# Recognition of a SnoaL-like domain by a helical minibinder

A tryptophan, with its broad indole ring, is the most distinctive residue of the site examined here. It sits on a strand of the SnoaL-like domain-containing protein from Mycobacteriaceae, the target for a two-helix minibinder of 66 residues.

Target sequence, possibly one domain of the protein: MRPVGSSLHCFPPRPAPRAALPQYFFLSGWPTVRSVESPDPAGTGVVERYLQCLAAHDWDGLAGTIADDGLTREGPFRDVIEGKAEYLDYLRRVLTELPGHRLEVQRVSHVDAGRCYVELTEAFDIDGATRRWPECILFERGGDGLISHISVFFKQGR

Starting binder: MLSPEEKEQILLYIMMQMKLAFIEIKEEIKANGGSEEELEEVEEMMKEMFRIISQMIDELEEEEEQ

Co-folded model of the target and the binder:
């Protein structure tokens, strides 16, 4: 057996520039979080469908929840993916063959017609141990009602 | 200074980015007519790197228990 050298160059994808105007518009407002007691009829179901499809690794169903043009996904290290096809390819590559991958959704908070926060933990099995990745995800929908911006935040421990 | 939990989150993120890179390497090997042995070598490299990162995470979790 040969030791693995450090010569292999493994960098995360370079971040793409963020989408300009919609992101600035969003960042200028403070998010309002409220309980999910009265779902917003205009946007109800798309985020929940996204989560169901992601948990089932149903890539075709997942694609149906995402806008065809203009998707921006900002990761937890400000790593940005632009475009629906690029994002779906990223998800498929990262999550396929990941043993035990599952979602534990704690809360879905519909803020208004275009914004939804989801608190969840992604779990997966690596080398015989379950690893947990606690997150908050902001979903934003465009005028067609489909997801057009995804922001992923890690939850900090205490 | 990063907490052990912050270090674990970074290591998990790195592990996922490495998985993506290894997948791209395997696809390039297939596209260039590479052998099954070459693909197996890359797969074993990926498993070994995941094992090393998992060990680092275990060590960080042990520090948190103190």
């Amino acid at each position: 057996m040969r030791p693995v050298g450090s010569s292999l160059h493994c960098f995360p994808p370079r971040p793409a520039p963020r989408a300009a105007l919609p992101q600035y518009f969003f960042l200028s407002g403070w998010p309002t979080v409220r309980s999910v007691e009265s779902p917003d009829p205009a946007g109800t179901g798309v985020v929940e469908r996204y989560l169901q499809c992601l948990a089932a690794h149903d890539w075709d169903g997942l694609a149906g929840t995402i806008a065809d043009d203009g998707l921006t996904r900002e990761g937890p290290f400000r790593d940005v993916i632009e475009g629906k096809a690029e994002y779906l390819d990223y998800l498929r590559r990262v999550l396929t063959e990941l043993p035990g991958h599952r979602l534990e959704v704690q809360r879905v908070s519909h803020v208004d017609a275009g914004r939804c926060y989801v608190e969840l933990t992604e779990a997966f099995d690596i080398d015989g141990a379950t690893r947990r990745w606690p997150e908050c995800i902001l979903f934003e929908r465009g005028g067609d009602g489909l997801i057009s911006h995804i922001s992923v935040f890690f939850k900090q421990g205490r | 200074m990063l907490s052990p939990e912050e270090k674990e989150q970074i290591l998990l993120y790195i592990m996922m980015q490495m998985k993506l890179a290894f997948i791209e390497i395997k696809e390039e090997i297939k596209a260039n007519g590479g052998s099954e042995e070459e693909l197996e070598e890359v797969e074993e490299m990926m498993k070994e790197m995941f094992r090393i990162i998992s060990q680092m995470i275990d060590e960080l979790e042990e520090e948190e228990e103190q």

Every structure and outcome here reflects how a prediction model saw the interface, and none was measured in a laboratory. Each mutant was made from the parent, the best design up to that point, and compared with it. Replacements always refer to the binder.

## 1. E5->P/I10->H/M45->F

The modelled interaction got weaker. Helix 1 received a proline, which lacks a backbone NH, and a polar histidine, while helix 2 gained an aromatic ring. Neither the starting binder nor the mutant could be placed reliably on the target, so contacts offered no explanation.

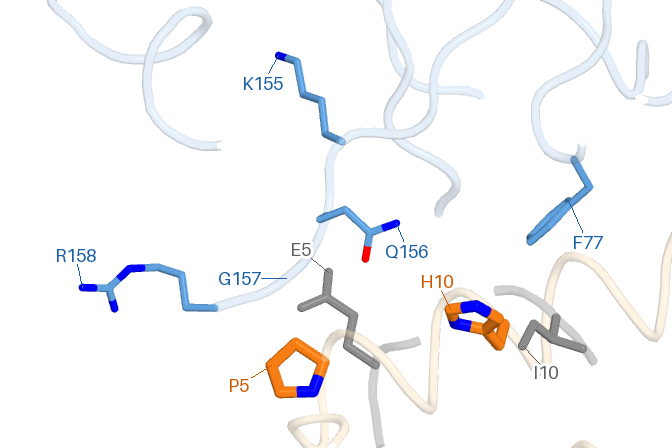
E5->P/I10->H near target F77 and K155 to R158, with old side chains gray, new ones orange and target residues blue. In every panel, a dashed line is a polar contact in that particular model; only those that persist from model to model count as bonds in the text.

## 2. L20->Q/R51->M/E61->Q

This mutant was a poorer predicted binder. It made a hydrophobic position on helix 1 polar and removed opposite charges from helix 2. Its placement remained uncertain, and the starting binder stayed the parent.

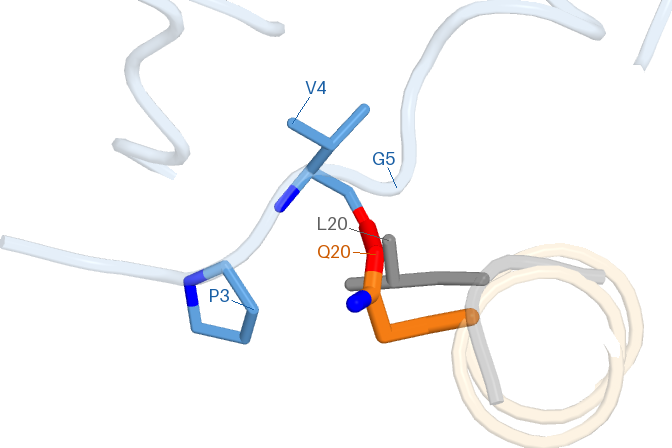
L20->Q with target P3, V4 and G5, the old binder superposed on the new pose.

## 3. Q9->R/Y13->T/E27->D

Predicted affinity was essentially unchanged. Adding a positive charge, removing a ring and shortening an acid, all on helix 1, produced no dependable binding mode. The replacements were not kept.

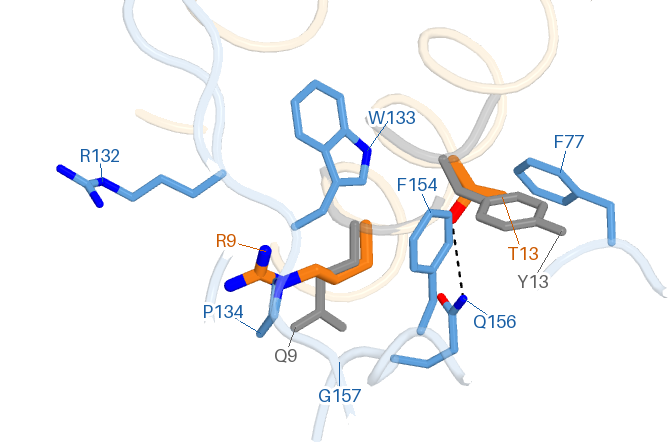
Q9->R/Y13->T with target F77, W133 and F154, the old binder superposed on the new pose.

## 4. L12->F/S54->Q/I57->F

Predicted affinity decreased. All three side chains grew, with a new ring on each helix, but the extra bulk did not settle the binder into a credible pose. No single replacement could be blamed.

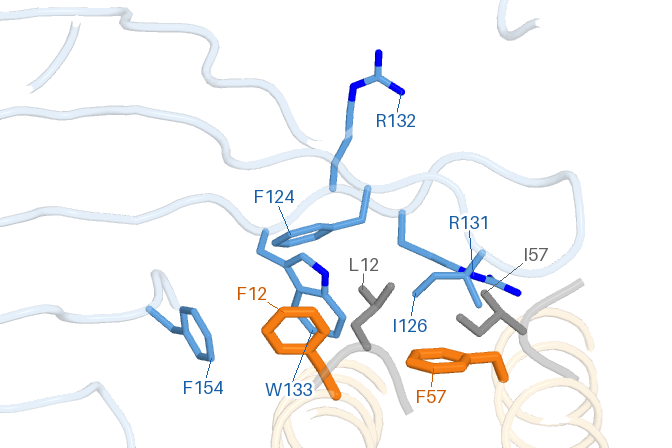
L12->F/I57->F near target F124, I126, R131, W133 and F154.

## 5. M15->G/L20->F/E61->P

Again the modelled interaction weakened. Glycine and proline both tend to destabilize helices, which may have mattered, although with the pose still unresolved this was only a chemical inference.

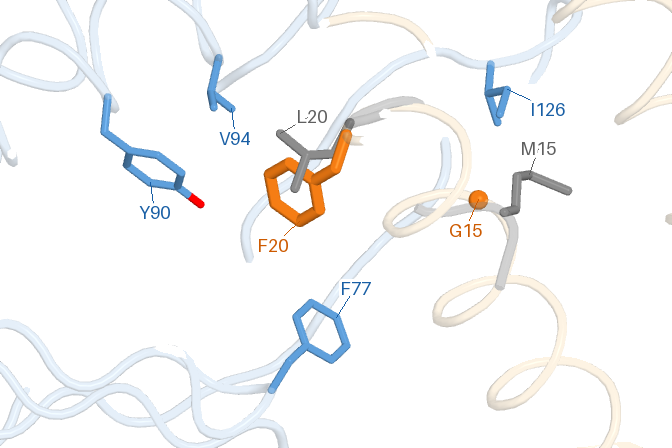
L20->F/M15->G with target F77, Y90, V94 and I126, the old binder superposed on the new pose.

## 6. E5->D/E6->H/Q9->L

The result was a poorer predicted binder. Near the start of helix 1, one acid was shortened, another removed and an amide made hydrophobic. There were still no trustworthy contacts to interpret, and the parent was retained.

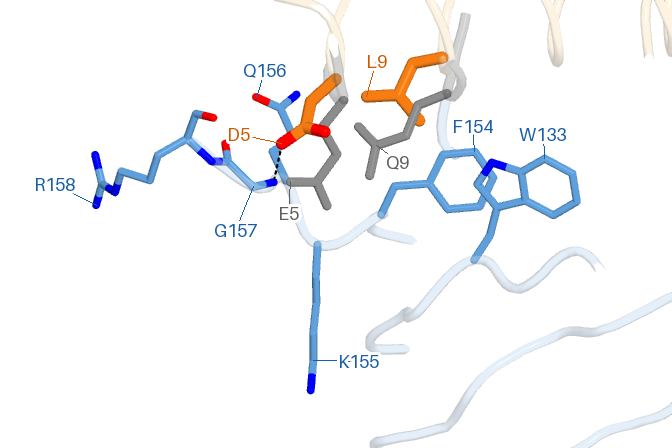
Q9->L/E5->D near target W133, F154 and K155 to R158.

## 7. E5->Q/I10->F/R51->H

Predicted affinity increased, and a well-defined pose appeared for the first time. On binder helix 1, Q5 hydrogen-bonded to the backbone of target K155 and G157 and lay against Q156, while F10 rested on target F77. On helix 2, H51 touched target D127 and hydrogen-bonded to it.

Unlike the original glutamate, glutamine can donate as well as accept hydrogen bonds, which plausibly suited the exposed backbone of a loop. The three contributions could not be separated, and all were carried into the new parent.

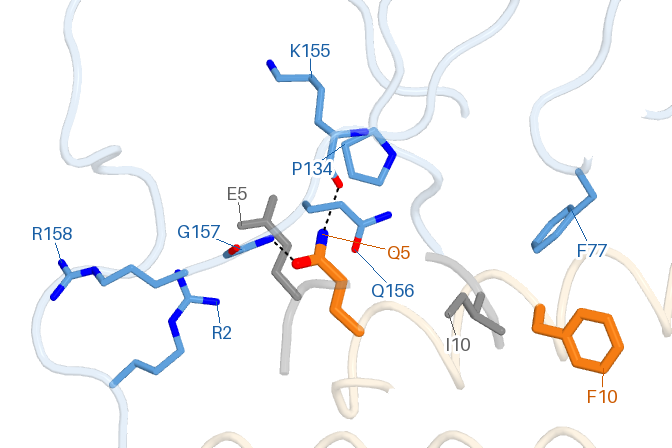
E5->Q/I10->F with target F77, K155, Q156 and G157.

## 8. L20->P/I23->F/I57->F

The modelled interaction got weaker, and the pose became uncertain again. In the parent, binder L20 had covered Y90, R93 and V94 on a target helix, I23 had met R93, and I57 had met R131. A mid-helix proline and two larger side chains were apparently not accommodated together in this background.

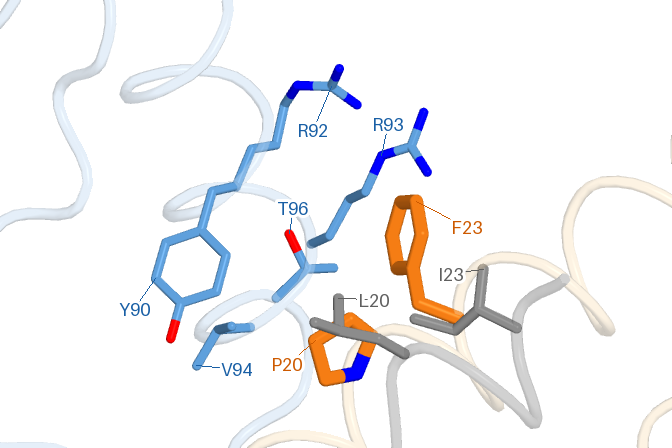
L20->P/I23->F near target Y90, R92, R93, V94 and T96.

## 9. M16->L/M46->K/I57->F

This mutant was a better predicted binder and became the parent. Binder M46 had made no consistent contact, whereas K46 formed a salt bridge with target E97. F57 extended the reach of position 57 from target R131 to I126 and W133, a surface suited to a flat ring. L16 only grazed target F77, Y90 and V94, where methionine had pressed against V94, L98, F124 and W133.

The pose shifted as well. Binder L12 reached target F77 and S54 bonded to the I126 backbone, although F10 left F77 and binder E43 came near the like charge of E97. Since I57->F had also appeared in two weaker mutants, its value may have depended on its companions.

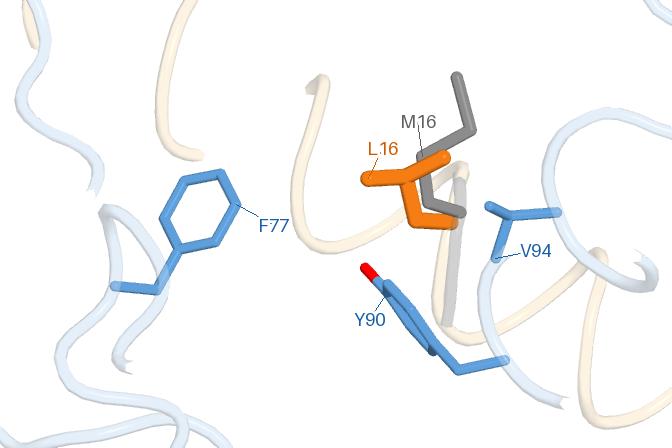
M16->L with target F77, Y90 and V94, the old binder superposed on the new pose.

## 10. Q9->E/L20->P/H51->R

Predicted affinity fell sharply, and no reliable pose remained. The replacements struck three separate contacts: binder Q9 with target F154, L20 with Y90, R93 and V94, and the hydrogen bond from H51 to D127. Their combined disturbance may have been too much, and the mutant was discarded.

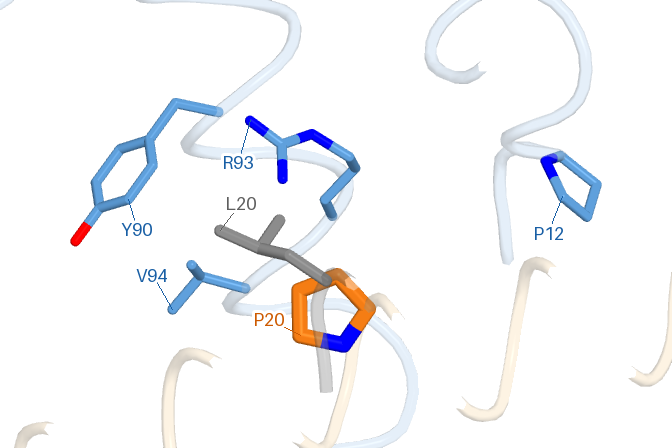
L20->P near target Y90, R93 and V94.

## 11. I23->F/F50->Y/H51->R

The modelled interaction held about level, so the parent stayed. Binder F23 lay on target R93 as isoleucine had, and Y50 turned a marginal contact with target I126 into a firmer one. R51 merely brushed target D127, giving up the histidine's hydrogen bond despite its complementary charge. In the shifted pose, binder E24 took over the R93 salt bridge from E27. Small gains and losses may have cancelled.

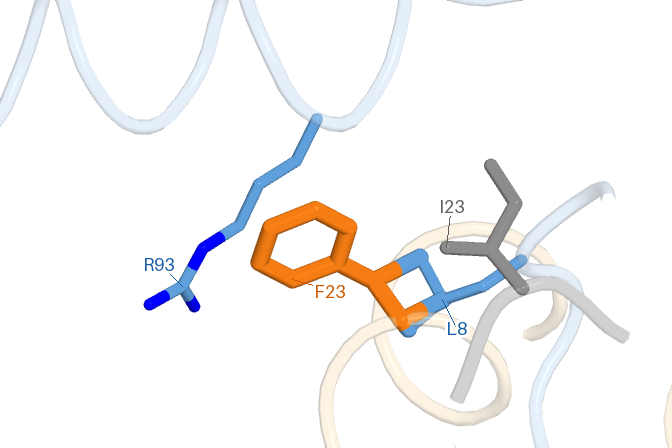
I23->F with target L8 and R93.

## 12. L12->E/L20->F/E28->D

A much poorer predicted binder resulted, with no dependable pose. Binder L12 had nestled among target F77, F124, W133 and F154, and a carboxylate among those aromatic rings would be costly to desolvate. That was a likely cause, although F20 also changed the contact with the target helix. E28 had made no lasting contact.

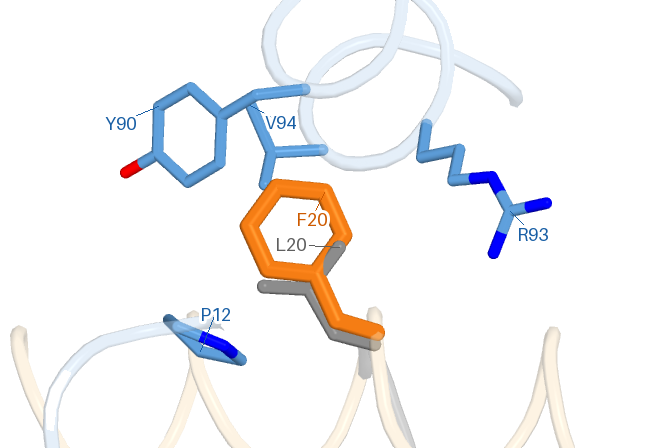
L20->F with target Y90, R93 and V94, the mutant superposed on the earlier pose.

## 13. Q9->D/K19->R/E61->K

Predicted affinity decreased, even though new hydrogen bonds formed. Binder D9 stayed on target F154 and bonded to W133. R19 kept the lysine's bond to the target T96 backbone, added one to V94 and touched L98. However, K61 gave up the salt bridge from binder E61 to target R131, and binder S54 lost its bonds to I126 and R131. The losses around R131 probably outweighed the gains.

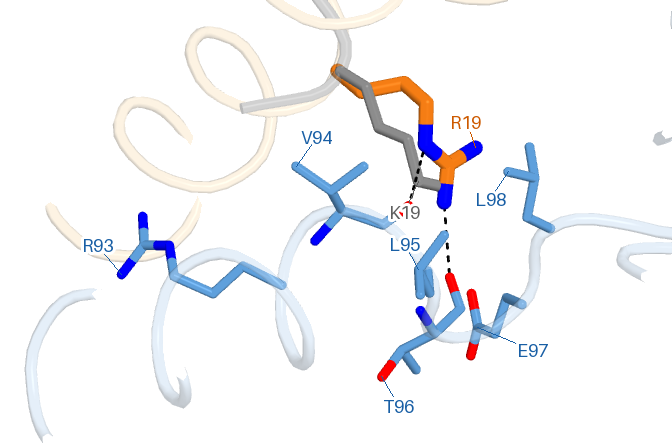
K19->R beside target residues R93 to L98.

## 14. K19->A/L20->P/I23->F

The modelled interaction became far stronger, and this mutant was adopted as the parent. Binder A19 surrendered the lysine's bond to the target T96 backbone but fitted against V94 and L98. P20 kept only V94 of the leucine's partners, while F23 spread from target R93 across T96 and E97. Binder K26 gained a salt bridge with E97, and E24 replaced E27 as the partner of R93.

L20->P had featured in two weaker mutants, once alongside I23->F, but always with lysine at position 19. Small side chains at both 19 and 20 may have let the binder and target helices nest more closely, although no mutant tested K19->A alone.

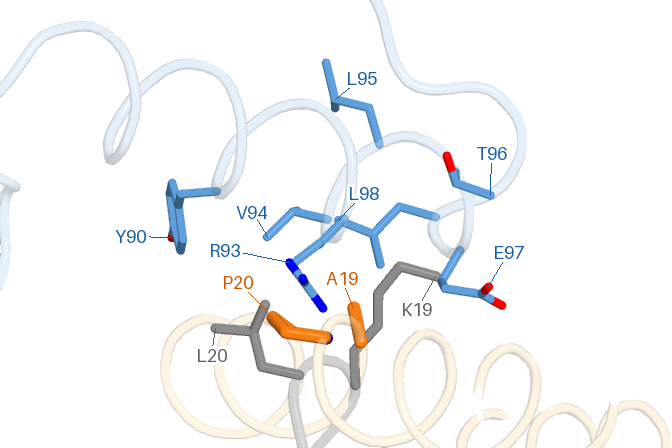
K19->A/L20->P with target Y90 and R93 to L98.

## 15. F22->Y/K46->R/F50->L

These conservative replacements gave a poorer predicted binder. R46 reproduced the lysine's interactions with target E97, but Y22 only skimmed that residue, against which F22 had rested. L50 contacted target I126 instead of the L98 and P99 covered by phenylalanine. Looser packing around E97 and L98 was the likeliest explanation, and the parent stood.

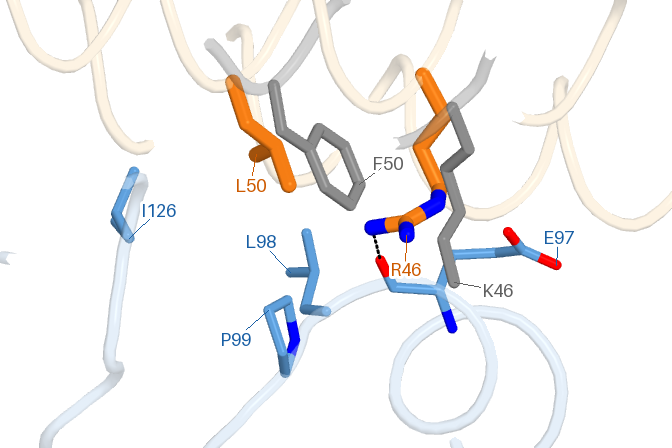
F50->L/K46->R with target E97, L98, P99 and I126.

## 16. M15->L/E24->D/F50->Y

Predicted affinity increased, and all three replacements were kept. Binder Y50 stayed on target L98, left P99 and hydrogen-bonded to the E97 backbone, which binder K46 released. L15 retained the methionine's contact with target I126 but not L98. D24 preserved the salt bridge to target R93, which P20 now touched too.

Tyrosine's combination of ring and hydroxyl seemed well matched to this spot. In mutant 11, which showed no net gain, it had lain on I126 instead, so any benefit probably depended on the pose.

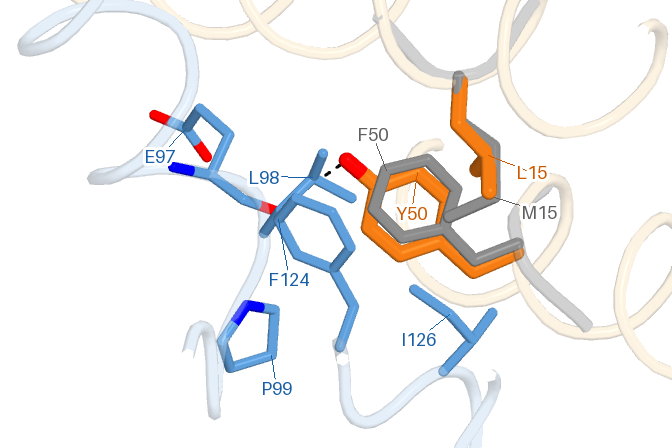
F50->Y/M15->L with target E97, L98, P99, F124 and I126.

## 17. L12->I/F23->L/Y50->H

The modelled interaction got much weaker. Binder I12 kept the leucine's partners, target F77, W133 and F154, while L23 lost the phenylalanine's reach to R92. H50 left target E97 and L98 for I126, and binder K46 resumed the bond to the E97 backbone. Farther away, binder Q5 lost its bond to target K155 and F57 came off W133. Smaller side chains at 23 and 50 may have loosened the whole interface, though a cost from isoleucine's branching could not be excluded.

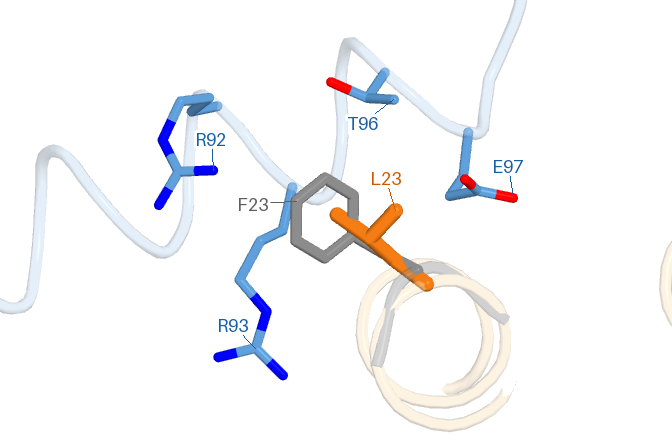
F23->L with target R92, R93, T96 and E97.

## 18. M1->G/E28->A/E36->Q

Predicted affinity hardly moved, and the parent was retained. These positions, at the N terminus and on helices 1 and 2, made no persistent target contact before or after. Binder Q5 gained a hydrogen bond to target Q156 and E8 touched W133, without evident benefit.

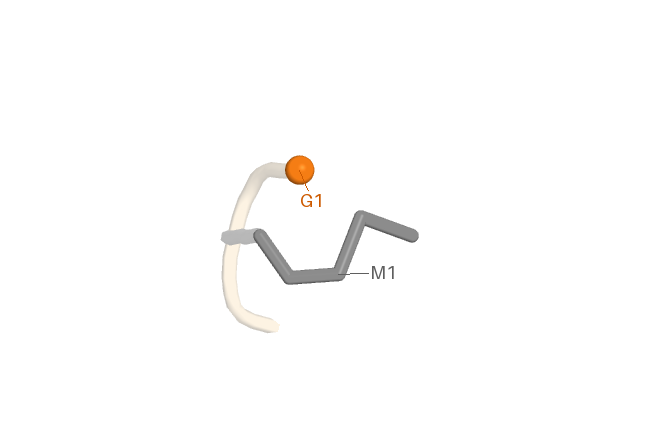
M1->G, with no target residue close enough to be drawn.

## What the target favors

Mutant 16 was the best design overall, a far better predicted binder than the start, with a confidently modelled interface. It combined the replacements of mutants 7, 9, 14 and 16.

Final binder: MLSPQEKEQFLLYILLQMAPAFFDIKEEIKANGGSEEELEEVEEMKKEMYHIISQMFDELEEEEEQ

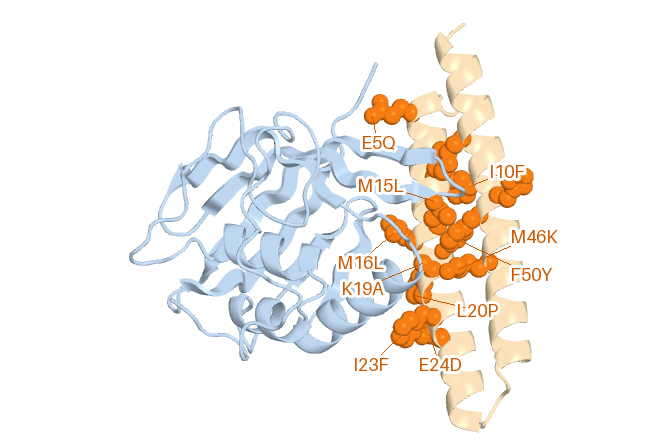
The final complex, with the target pale blue, the binder pale orange and side chains that differ from the start as orange spheres.

Because replacements came in groups, the preferences of single positions remain inferences. On the target's aromatic patch, the predictions favored leucine at binder position 12 against F77, W133 and F154, supported by binder Q9 and Y13, with L15 on target I126 and F57 on R131 and W133. Along the target helix, they favored small residues at 19 and 20 together, over V94, and a broad ring at 23 spanning R92, R93, T96 and E97. Phenylalanine suited position 22 beside target E97, and tyrosine at 50 both covered L98 and bonded to the E97 backbone.

Around this core, the predictions favored complementary polar groups: an amide at binder position 5 for the backbone of target K155 and G157, histidine at 51 for D127, lysines at 26 and 46 for E97, an acid at 24 for R93, and acids at 58 and 61, with S54, for R131. They argued against a charge at 12, a positive residue at 61, smaller side chains at 23 and 50, and proline at 20 while a long lysine remained at 19.